A tutorial on an antibody against an HTH araC/xylS-type domain

The target is an HTH araC/xylS-type domain-containing protein, a member of a family known for binding DNA. The site on it poses a mixed problem. Greasy helix side chains sit among lysines, arginines and glutamates, and a short loop of glycine, tyrosine, serine, proline and histidine runs alongside. A binder must cover the greasy parts, pair its charges with the right partners and fit closely against the loop. Every structure and every binding effect described here is computed, not measured in a laboratory.

Target sequence: MKEKRVSALNAEIAEKRRLMRAAYGKACISPTELAAEVGYSPHARFGDMWAQRNGIPPVQLGPRKRVYEIDLVAKAIVQARGMC

The binder is an antibody Fv with a heavy chain (HC) and a light chain (LC), each numbered sequentially from its first residue.

Starting design: VH: QVQLVQSGAEVKKPGSSVKVSCKASGGTISDFTISWVRQAPGQGLEWMGWIDPYDGETNYAQKFQGRVIITADESSNTAYMELNSLKSEDTAVYYCAKLEDPSGDPEDGEYNNALDIWGQGTMVTVSS VL: DIVLTQTPLSLPVSLGDQASISCRSSQSFNPYSPGRKVHWYLQKPGQSPKLLIYKVSNRASGVPDRFSGSGSGTDFTLKISRVEAEDLGVYFCSQLGYPARITFGAGTKLELK

The two are predicted to dock like this:
């Protein structure tokens, strides 16, 4: 039973990753894009807040530029929804 | 309460550019995202793009990619939309609008991505 | 990109009528987010659009309770229980699409018969 539920969850994660990679055309998204992805106004503060709350580490590209890996974001989104 | 005040009407020739300003008051422009929306006479609303002035990130509608430049200037608390290579089809009222304020705790649905405050609009007429 | 289809495009009414406006989203690709929330705007003649209903069913400040919104998935509805003269204008639905792009419906003009 746990193995079937874990397998279904992994399939959902894979599909969400596929959808996001196709939609954005890249492997990483900005904090602003992340905010919009989870239903908030597209603003960096909301994206960063959501990522911190969900344990997603940023990829720092410069002093004021960070991005988040789609594969981690998608997994977190599916796992958060699956808990309900 | 945030208010958005836009620059005045403009008359332009085809092939030229226009830059419309949107000055915020009652709030700091870097605290919210600004969207630009236009409306041709007698037509519906057409989203052009948004800017997150906090980090300067933009997202443009595909139709305007390569012709529109959206910017923000924190020192003047003003956002700008520049549309290049104007055509008669670009004759429209151009609005700036604020996306819901991201301040506070966005969980539990008090915050959303609606356009809650709109500027008064700027008529841009493109005529030969 | 998402397409929002509004019906009808023109809705002639008499004052006191009930009015109903539909908005359908082409979005079918995100089973892991409850359907993206639809917002409604009213543009009265000569005015900027104003937020009327946000997140499907929540009335913006100052909006009378004769306005109600409903819907889920891809189908959303705005209802006016008794149309008043101040309600005339063009109604737009809107959605933050995927990825992060805003889309408007074509509008529904509520006008007197």
């Amino acid at each position: 039973m746990k193995e079937k539920r874990v397998s279904a969850l992994n399939a959902e994660i894979a599909e969400k990753r596929r959808l996001m990679r196709a939609a954005y055309g890249k492997a990483c998204i900005s904090p602003t894009e992340l905010a919009a992805e989870v239903g908030y106004s597209p603003h960096a503060r909301f994206g960063d807040m959501w990522a911190q709350r969900n344990g997603i580490p940023p990829v720092q590209l410069g002093p004021r530029k960070r991005v988040y890996e789609i594969d981690l974001v998608a997994k977190a989104i599916v796992q958060a929804r699956g808990m309900c | 309460q945030v208010q958005l005040v836009q620059s005045g009407a403009e008359v332009k020739k085809p092939g030229s550019s226009v830059k419309v300003s949107c000055k915020a008051s009652g709030g700091t422009i870097s605290d919210f995202t600004i969207s630009w929306v236009r409306q041709a006479p007698g037509q519906g609303l057409e989203w052009m793009g948004w800017i997150d002035p906090y980090d300067g990130e933009t997202n443009y509608a595909q139709k305007f990619q390569g012709r529109v430049i959206i910017t923000a200037d924190e020192s003047s608390n003003t956002a700008y939309m520049e549309l290049n290579s104007l055509k008669s089809e670009d004759t429209a009222v151009y609005y700036c609008a604020k996306l819901e304020d991201p301040s506070g705790d966005p969980e539990d649905g008090e915050y959303n991505n609606a356009l809650d405050i709109w500027g008064q609009g700027t008529m841009v007429t493109v005529s030969s | 990109d998402i397409v929002l289809t509004q019906t009808p495009l023109s809705l002639p009414v008499s004052l006191g009528d009930q009015a109903s406006i539909s908005c359908r989203s082409s979005q079918s690709f995100n089973p892991y987010s409850p359907g993206r929330k639809v917002h409604w705007y009213l543009q009265k003649p000569g005015q900027s659009p104003k937020l009327l209903i946000y997140k499907v069913s929540n009335r913006a400040s100052g909006v009378p309770d004769r306005f109600s919104g409903s819907g889920s998935g891809t189908d959303f509805t705005l209802k006016i229980s008794r149309v008043e003269a101040e309600d005339l204008g063009v109604y737009f639905c809107s959605q933050l699409g995927y990825p992060a792009r805003i889309t408007f419906g074509a509008g529904t003009k509520l006008e007197l018969k």

Each mutant below is built on the working design, which changes only when a mutant is predicted to improve on it. Try to answer each question before reading on.

What happens with HC Asp31Val, LC Phe29Leu and LC Pro99Ser together? In the starting design, HC Asp31 forms a salt bridge with target Arg45, LC Phe29 only grazes target Leu19, and LC Pro99 packs against target Ala23 and Tyr24.

Prediction: binding is weaker, so the working design stays as it is. LC Ser99 turns to target Glu33 with a hydrogen bond, but HC Val31 makes only slight contact with target His43 and Arg45. A likely reason is that uncharged valine cannot replace the salt bridge.

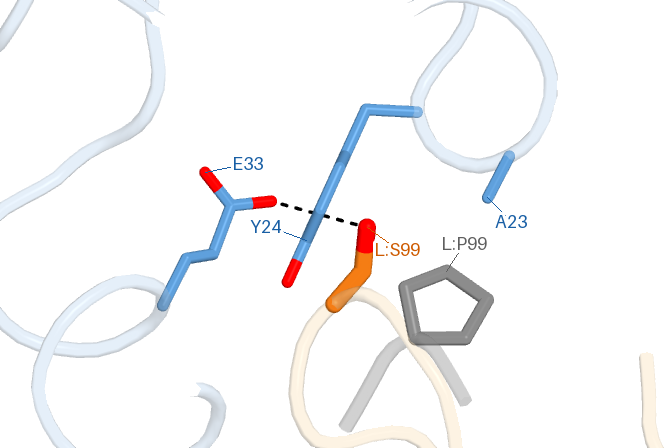
Close-up of LC Pro99Ser, with the old side chain gray, the new one orange, and target residues Ala23, Tyr24 and Glu33 blue. Throughout, dashed lines are the polar contacts of just the one model drawn; the description keeps to bonds found in a majority of the models.

HC Asp52, in the second heavy-chain loop, hydrogen-bonds to target Thr32, His43 and the backbone of Ala44. HC Gly104 has no lasting contact. What do HC Asp52Ser and HC Gly104Phe do?

Prediction: this mutant is expected to be a much weaker binder, and neither mutation is kept. Its modelled placement is too uncertain for new contacts to be read. Serine is shorter and uncharged, which may cost the hydrogen bonds, though the bulky phenylalanine could also be to blame.

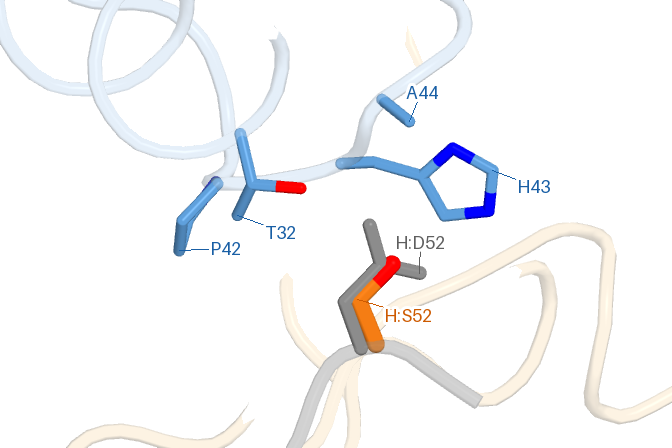
Close-up of HC Asp52Ser near target residues Thr32, Pro42, His43 and Ala44.

Now consider two residues at the margins. HC Phe32 brushes target His43, and LC Ser33 brushes target Arg81. Do HC Phe32Trp and LC Ser33Ala matter?

Prediction: the pair is predicted to diminish binding, and the working design is unchanged. HC Trp32 still only brushes His43, while LC Ala33 lies lightly against target Glu37, Val38 and Gly39. Elsewhere, HC Asp52 loses its packing on Thr32 and HC Tyr54 its packing on Ala44. The contacts at the mutated positions do not explain the drop.

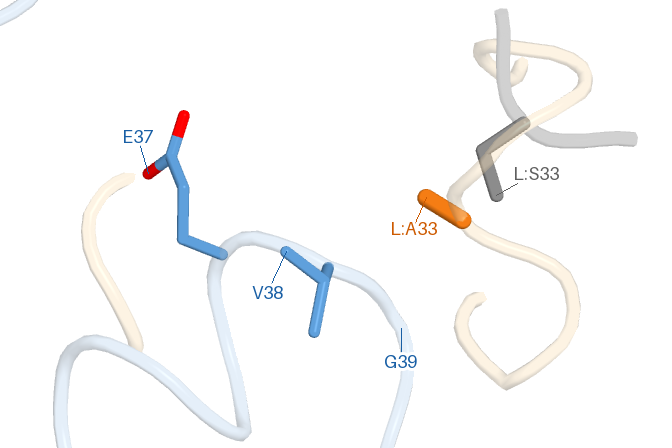
Close-up of LC Ser33Ala near target residues Glu37, Val38 and Gly39, with the old binder laid onto the new pose.

What if HC Asp52Asn, HC Glu100Arg and LC Tyr98Phe are combined? HC Asp52 has the contacts already described, the backbone of HC Glu100 hydrogen-bonds to target Ser41, and LC Tyr98 packs on target Met20, Ala23 and Glu37 while also hydrogen-bonding to Glu37.

Prediction: binding is reduced, and all three mutations are dropped. The model gives no dependable view of the new contacts. Asparagine is close to aspartate in size but has no charge, so lost charge may contribute; the three effects cannot be separated.

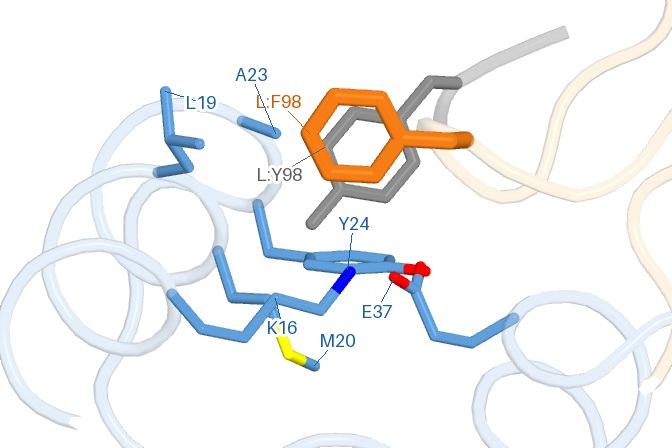
Close-up of LC Tyr98Phe near target residues Lys16, Leu19, Met20, Ala23, Tyr24 and Glu37.

Target Lys16 and Arg81 are positive, so does more negative charge help? The mutations are LC Asn30Asp and LC Tyr32Asp. LC Asn30 hydrogen-bonds to Lys16, and LC Tyr32 packs across target Glu12, Lys16, Val78 and Arg81.

Prediction: this is expected to be a weaker binder, and the working design stands. LC Asp32 does form salt bridges with Lys16 and Arg81, but LC Asp30 finds no lasting partner. Losing the broad tyrosine surface may outweigh the new charge pairs.

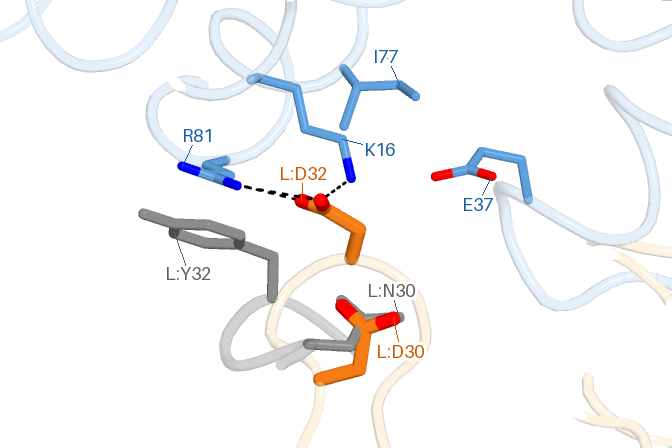
Close-up of LC Asn30Asp and LC Tyr32Asp near target residues Lys16, Glu37, Ile77 and Arg81, with the old binder laid onto the new pose.

Next, three side chains are trimmed: HC Asp52Gly, HC Tyr111Gly and LC Asn30Ser. HC Asp52 has its cluster of hydrogen bonds, HC Tyr111 packs on target Phe46, and LC Asn30 bonds to Lys16. How much is lost?

Prediction: binding is about unchanged, and the mutations are not adopted. The binder shifts in the model. The backbone of HC Gly52 now hydrogen-bonds to His43, and that of HC Gly111 to the backbone of target Val38. These new backbone bonds may offset the lost side chains.

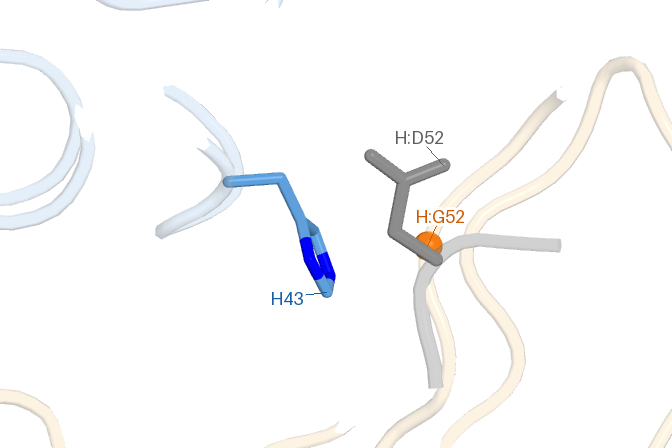
Close-up of HC Asp52Gly near target His43, with the old binder laid onto the new pose.

Glutamate has aspartate's charge on a longer side chain. Does HC Asp52Glu work when paired with HC Glu57Met? HC Glu57 hydrogen-bonds to target Ser30 and packs on Thr32, though it sits near the like-charged target Glu33.

Prediction: binding is much weaker, and neither mutation is retained. The new contacts cannot be read with confidence. The longer glutamate may fit poorly, and methionine cannot replace the charged group of HC Glu57; either could contribute.

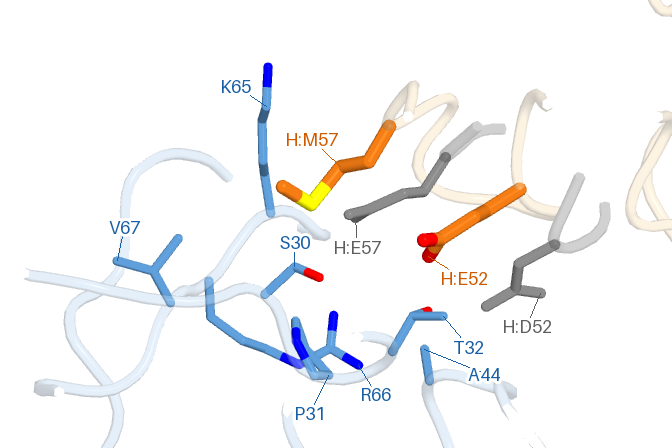
Close-up of HC Asp52Glu and HC Glu57Met near target residues including Ser30, Thr32 and Ala44.

What about greasier or oppositely charged choices: HC Asp52Leu, HC Tyr111Arg and LC Tyr98Phe? The old residues are, in order, the hydrogen-bonding aspartate, the tyrosine packed on Phe46, and the tyrosine that both packs near Ala23 and bonds to Glu37.

Prediction: the trio is predicted to diminish binding, leaving the working design in place. HC Leu52 only skims Thr32 and Ala44, and HC Arg111 has no steady contact. LC Phe98 still packs on Ala23, Tyr24 and Glu37, without the hydrogen bond. Leucine's inability to hydrogen-bond is one plausible cause among several.

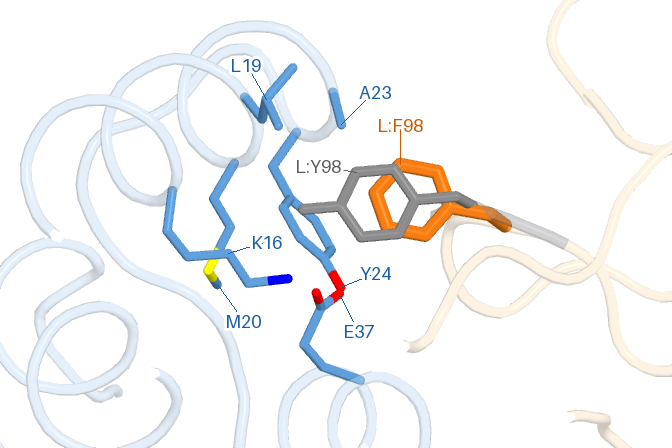
Close-up of LC Tyr98Phe near target residues Met20, Ala23, Tyr24 and Glu37, among others.

HC Asp108, in the third heavy-chain loop, has no steady target contact. Does HC Asp108Pro on its own change anything?

Prediction: binding is essentially unchanged, so the mutation is not taken up. HC Pro108 has no lasting contact either, which fits the flat result. Elsewhere, HC Pro106 stops packing on Phe46 and LC Asn30 loses its bond to Lys16.

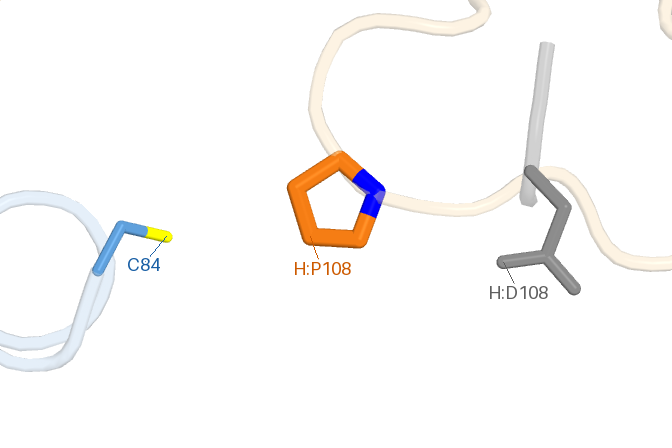
Close-up of HC Asp108Pro near target Cys84, with the old binder laid onto the new pose.

HC Asp55 hydrogen-bonds to target Thr32. Can a smaller, neutral residue do the same job in HC Asp55Ser?

Prediction: binding is stronger, and HC Asp55Ser joins the working design. HC Ser55 keeps the bond to Thr32, so the negative charge appears unnecessary here. The contacts do not show where the gain comes from.

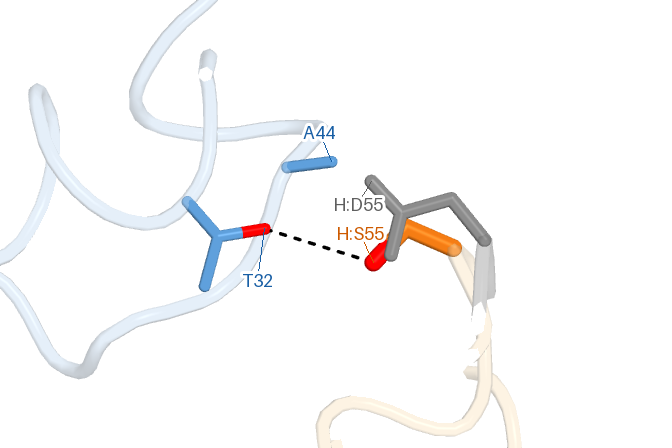
Close-up of HC Asp55Ser near target residues Thr32 and Ala44.

In the updated working design, HC Tyr54 packs on target His43, Ala44 and Arg45, and the backbone of HC Asn112 hydrogen-bonds to Ser41. What follows from HC Tyr54Arg with HC Asn112Asp?

Prediction: this mutant is expected to be a far weaker binder, and it is set aside. HC Arg54 has no steady contact, and HC Asp112 only touches the edges of Gly39 and Ser41. The salt bridge between HC Asp31 and target Arg45 also disappears. Repulsion between HC Arg54 and Arg45 is a plausible reason.

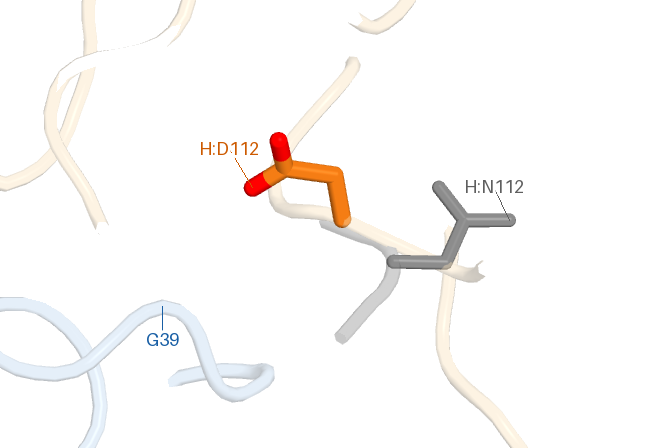
Close-up of HC Asn112Asp near target Gly39.

LC Asn30 now has no lasting contact, while LC Tyr32 still covers Glu12, Lys16, Val78 and Arg81. Do LC Asn30Ile and LC Tyr32Val alter the balance?

Prediction: binding is about the same, so the working design does not change. LC Ile30 stays without a steady partner. LC Val32 packs on Lys16 and Leu19, and its backbone hydrogen-bonds to Lys16; these contacts may make up for the lost tyrosine.

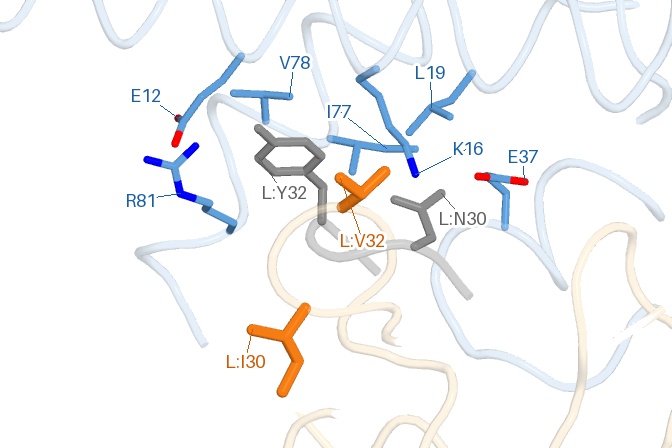
Close-up of LC Asn30Ile and LC Tyr32Val near target residues including Glu12, Lys16, Leu19 and Arg81.

Threonine can hydrogen-bond but has no charge. Is that enough at HC Asp52Thr, made with LC Gly35Asn? HC Asp52 still bonds to Thr32, His43 and the Ala44 backbone, and LC Gly35 brushes Gly39.

Prediction: binding is much reduced, and both mutations are discarded. The placement is again too uncertain to show what replaces the old contacts. Loss of the aspartate's charge may matter, but the added bulk at LC position 35 is a second suspect.

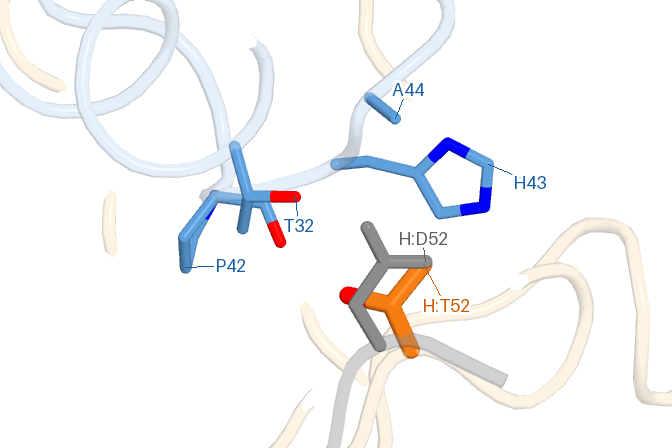
Close-up of HC Asp52Thr near target residues Thr32, Pro42, His43 and Ala44, with the mutant laid onto the earlier design's pose.

HC Leu99 packs on target Ser41 and Pro42, and HC Pro106 packs on target Met49. What do HC Leu99Tyr and HC Pro106Leu bring?

Prediction: the pair is predicted to boost binding, and both mutations enter the working design. HC Tyr99 keeps both neighbors. HC Leu106 stays on Met49, and its backbone gains a hydrogen bond to target Tyr40. An aromatic ring resting on proline is often favorable, which may help, but the two contributions are not separated.

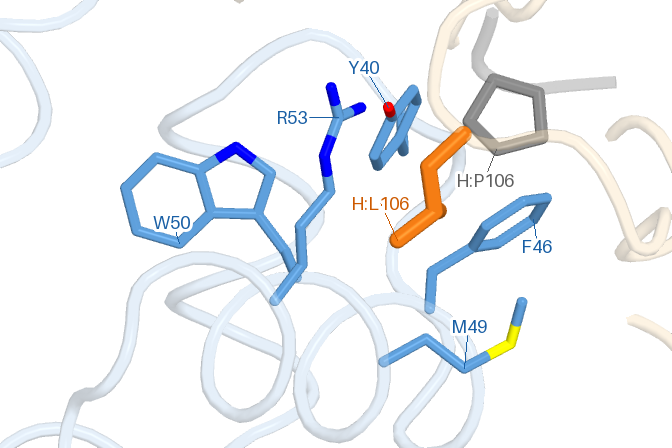
Close-up of HC Pro106Leu near target residues Tyr40, Phe46, Met49, Trp50 and Arg53.

HC Glu107 only grazes Tyr40 and Arg53, and LC Pro99 packs on Tyr24. How do HC Glu107Ser and LC Pro99Ala fare?

Prediction: binding is improved, and both mutations are carried forward. HC Ser107 makes no steady contact, while the backbone of LC Ala99 hydrogen-bonds to Tyr24. Alanine has a backbone N-H that proline lacks, which may make this position more adaptable.

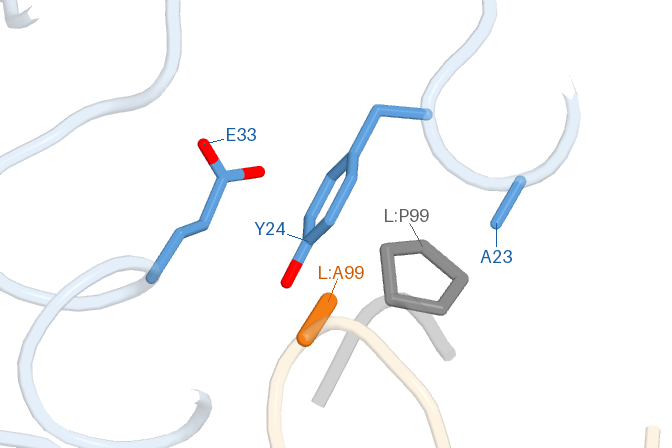
Close-up of LC Pro99Ala near target residues Ala23, Tyr24 and Glu33.

Three mutations come next: HC Glu100Pro, HC Asp108Pro and LC Ser33Asp. The backbone of HC Glu100 bonds to Ser41, HC Asp108 is without a partner, and LC Ser33 hydrogen-bonds to Lys16.

Prediction: this is expected to be a stronger binder, and all three become part of the working design. HC Pro100 keeps its backbone bond and also packs on Ser41, HC Pro108 packs on Tyr40, and LC Asp33 forms a salt bridge with Lys16. That opposite-charge pairing is a reasonable contributor, though the mutations are untested singly in this setting.

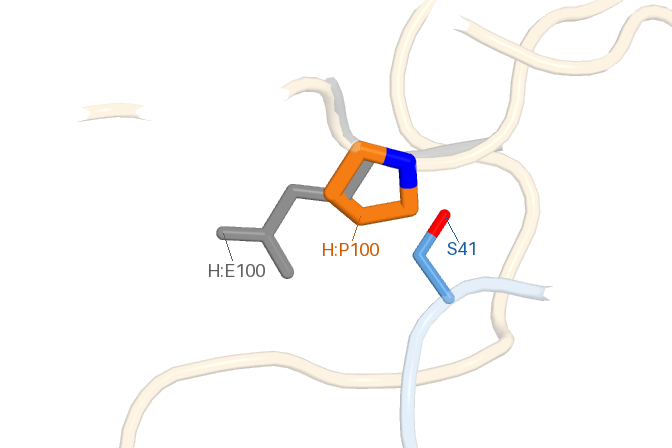
Close-up of HC Glu100Pro near target Ser41.

Can two hydroxyl groups be removed with HC Thr33Ile and HC Tyr99Phe? HC Thr33 hydrogen-bonds to the backbone of Pro42 and packs on it; HC Tyr99 packs on Pro42 too.

Prediction: binding is far weaker, and the working design is kept. Both new residues still pack on Pro42, but isoleucine cannot make the threonine's hydrogen bond, a likely part of the loss. The HC Asp31 salt bridge with Arg45 vanishes as well.

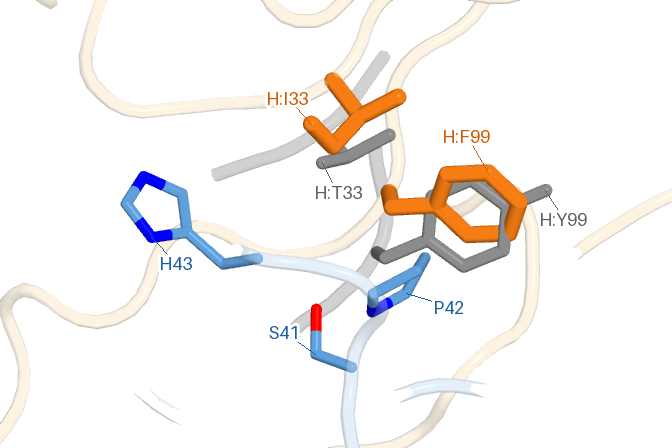
Close-up of HC Thr33Ile and HC Tyr99Phe near target residues Ser41, Pro42 and His43.

Finally, the backbone of LC Ala99 hydrogen-bonds to Tyr24 and Glu37, and its side chain packs on Tyr24. Does the longer, polar LC Ala99Gln add anything?

Prediction: binding is unchanged to any meaningful degree, so alanine stays. LC Gln99 keeps the Tyr24 contacts but loses its bond to Glu37. The backbone of nearby LC Gly35 gains one to the backbone of Glu37, which may balance the change.

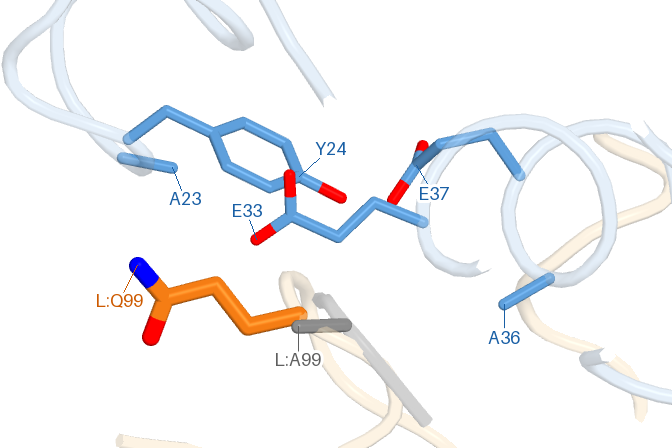
Close-up of LC Ala99Gln near target residues Ala23, Tyr24, Glu33, Ala36 and Glu37.

The best design is therefore the one carrying HC Asp55Ser, Leu99Tyr, Glu100Pro, Pro106Leu, Glu107Ser and Asp108Pro, with LC Ser33Asp and Pro99Ala. It is predicted to bind much more strongly than the starting design.

Final design: VH: QVQLVQSGAEVKKPGSSVKVSCKASGGTISDFTISWVRQAPGQGLEWMGWIDPYSGETNYAQKFQGRVIITADESSNTAYMELNSLKSEDTAVYYCAKYPDPSGDLSPGEYNNALDIWGQGTMVTVSS VL: DIVLTQTPLSLPVSLGDQASISCRSSQSFNPYDPGRKVHWYLQKPGQSPKLLIYKVSNRASGVPDRFSGSGSGTDFTLKISRVEAEDLGVYFCSQLGYAARITFGAGTKLELK

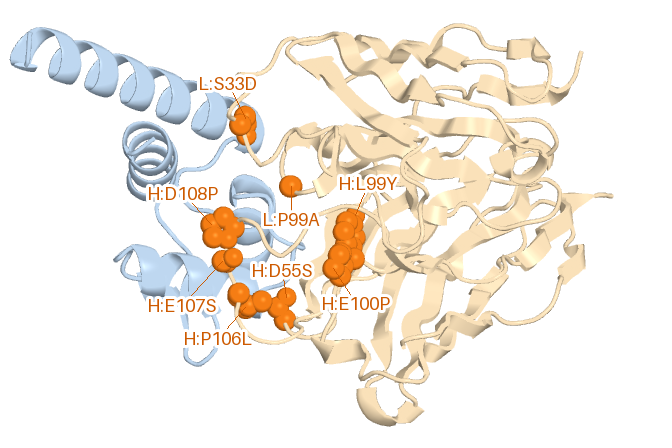
The whole final complex, with the target pale blue, the binder pale orange, and side chains that differ from the start shown as orange spheres.

What does this target want from a binder? Around the loop at Pro42 to Arg45, the predictions favor HC Asp31 for its salt bridge, HC Thr33 for its hydrogen bond, and an aromatic HC Tyr54, with a positive charge best avoided there. HC Asp52 looks valuable: serine, asparagine, glutamate, leucine and threonine all appear in weaker mutants. Still, each came with other mutations, and a glycine mutant held level. HC position 55 accepts a small, neutral hydrogen-bonding residue.

In the third heavy-chain loop, tyrosine at 99, proline at 100 and leucine at 106 suit the surface formed by Ser41, Pro42 and Met49, though their separate contributions are unknown. On the light chain, an acid at position 33 suits Lys16, whereas acids at 30 and 32 together do not help. LC Tyr98 is best kept, with some doubt, and LC position 99 works with a small residue whose backbone can reach Tyr24. Overall, the predictions favor keeping the well-partnered polar residues and making changes where the original side chain does little or its contact can be preserved.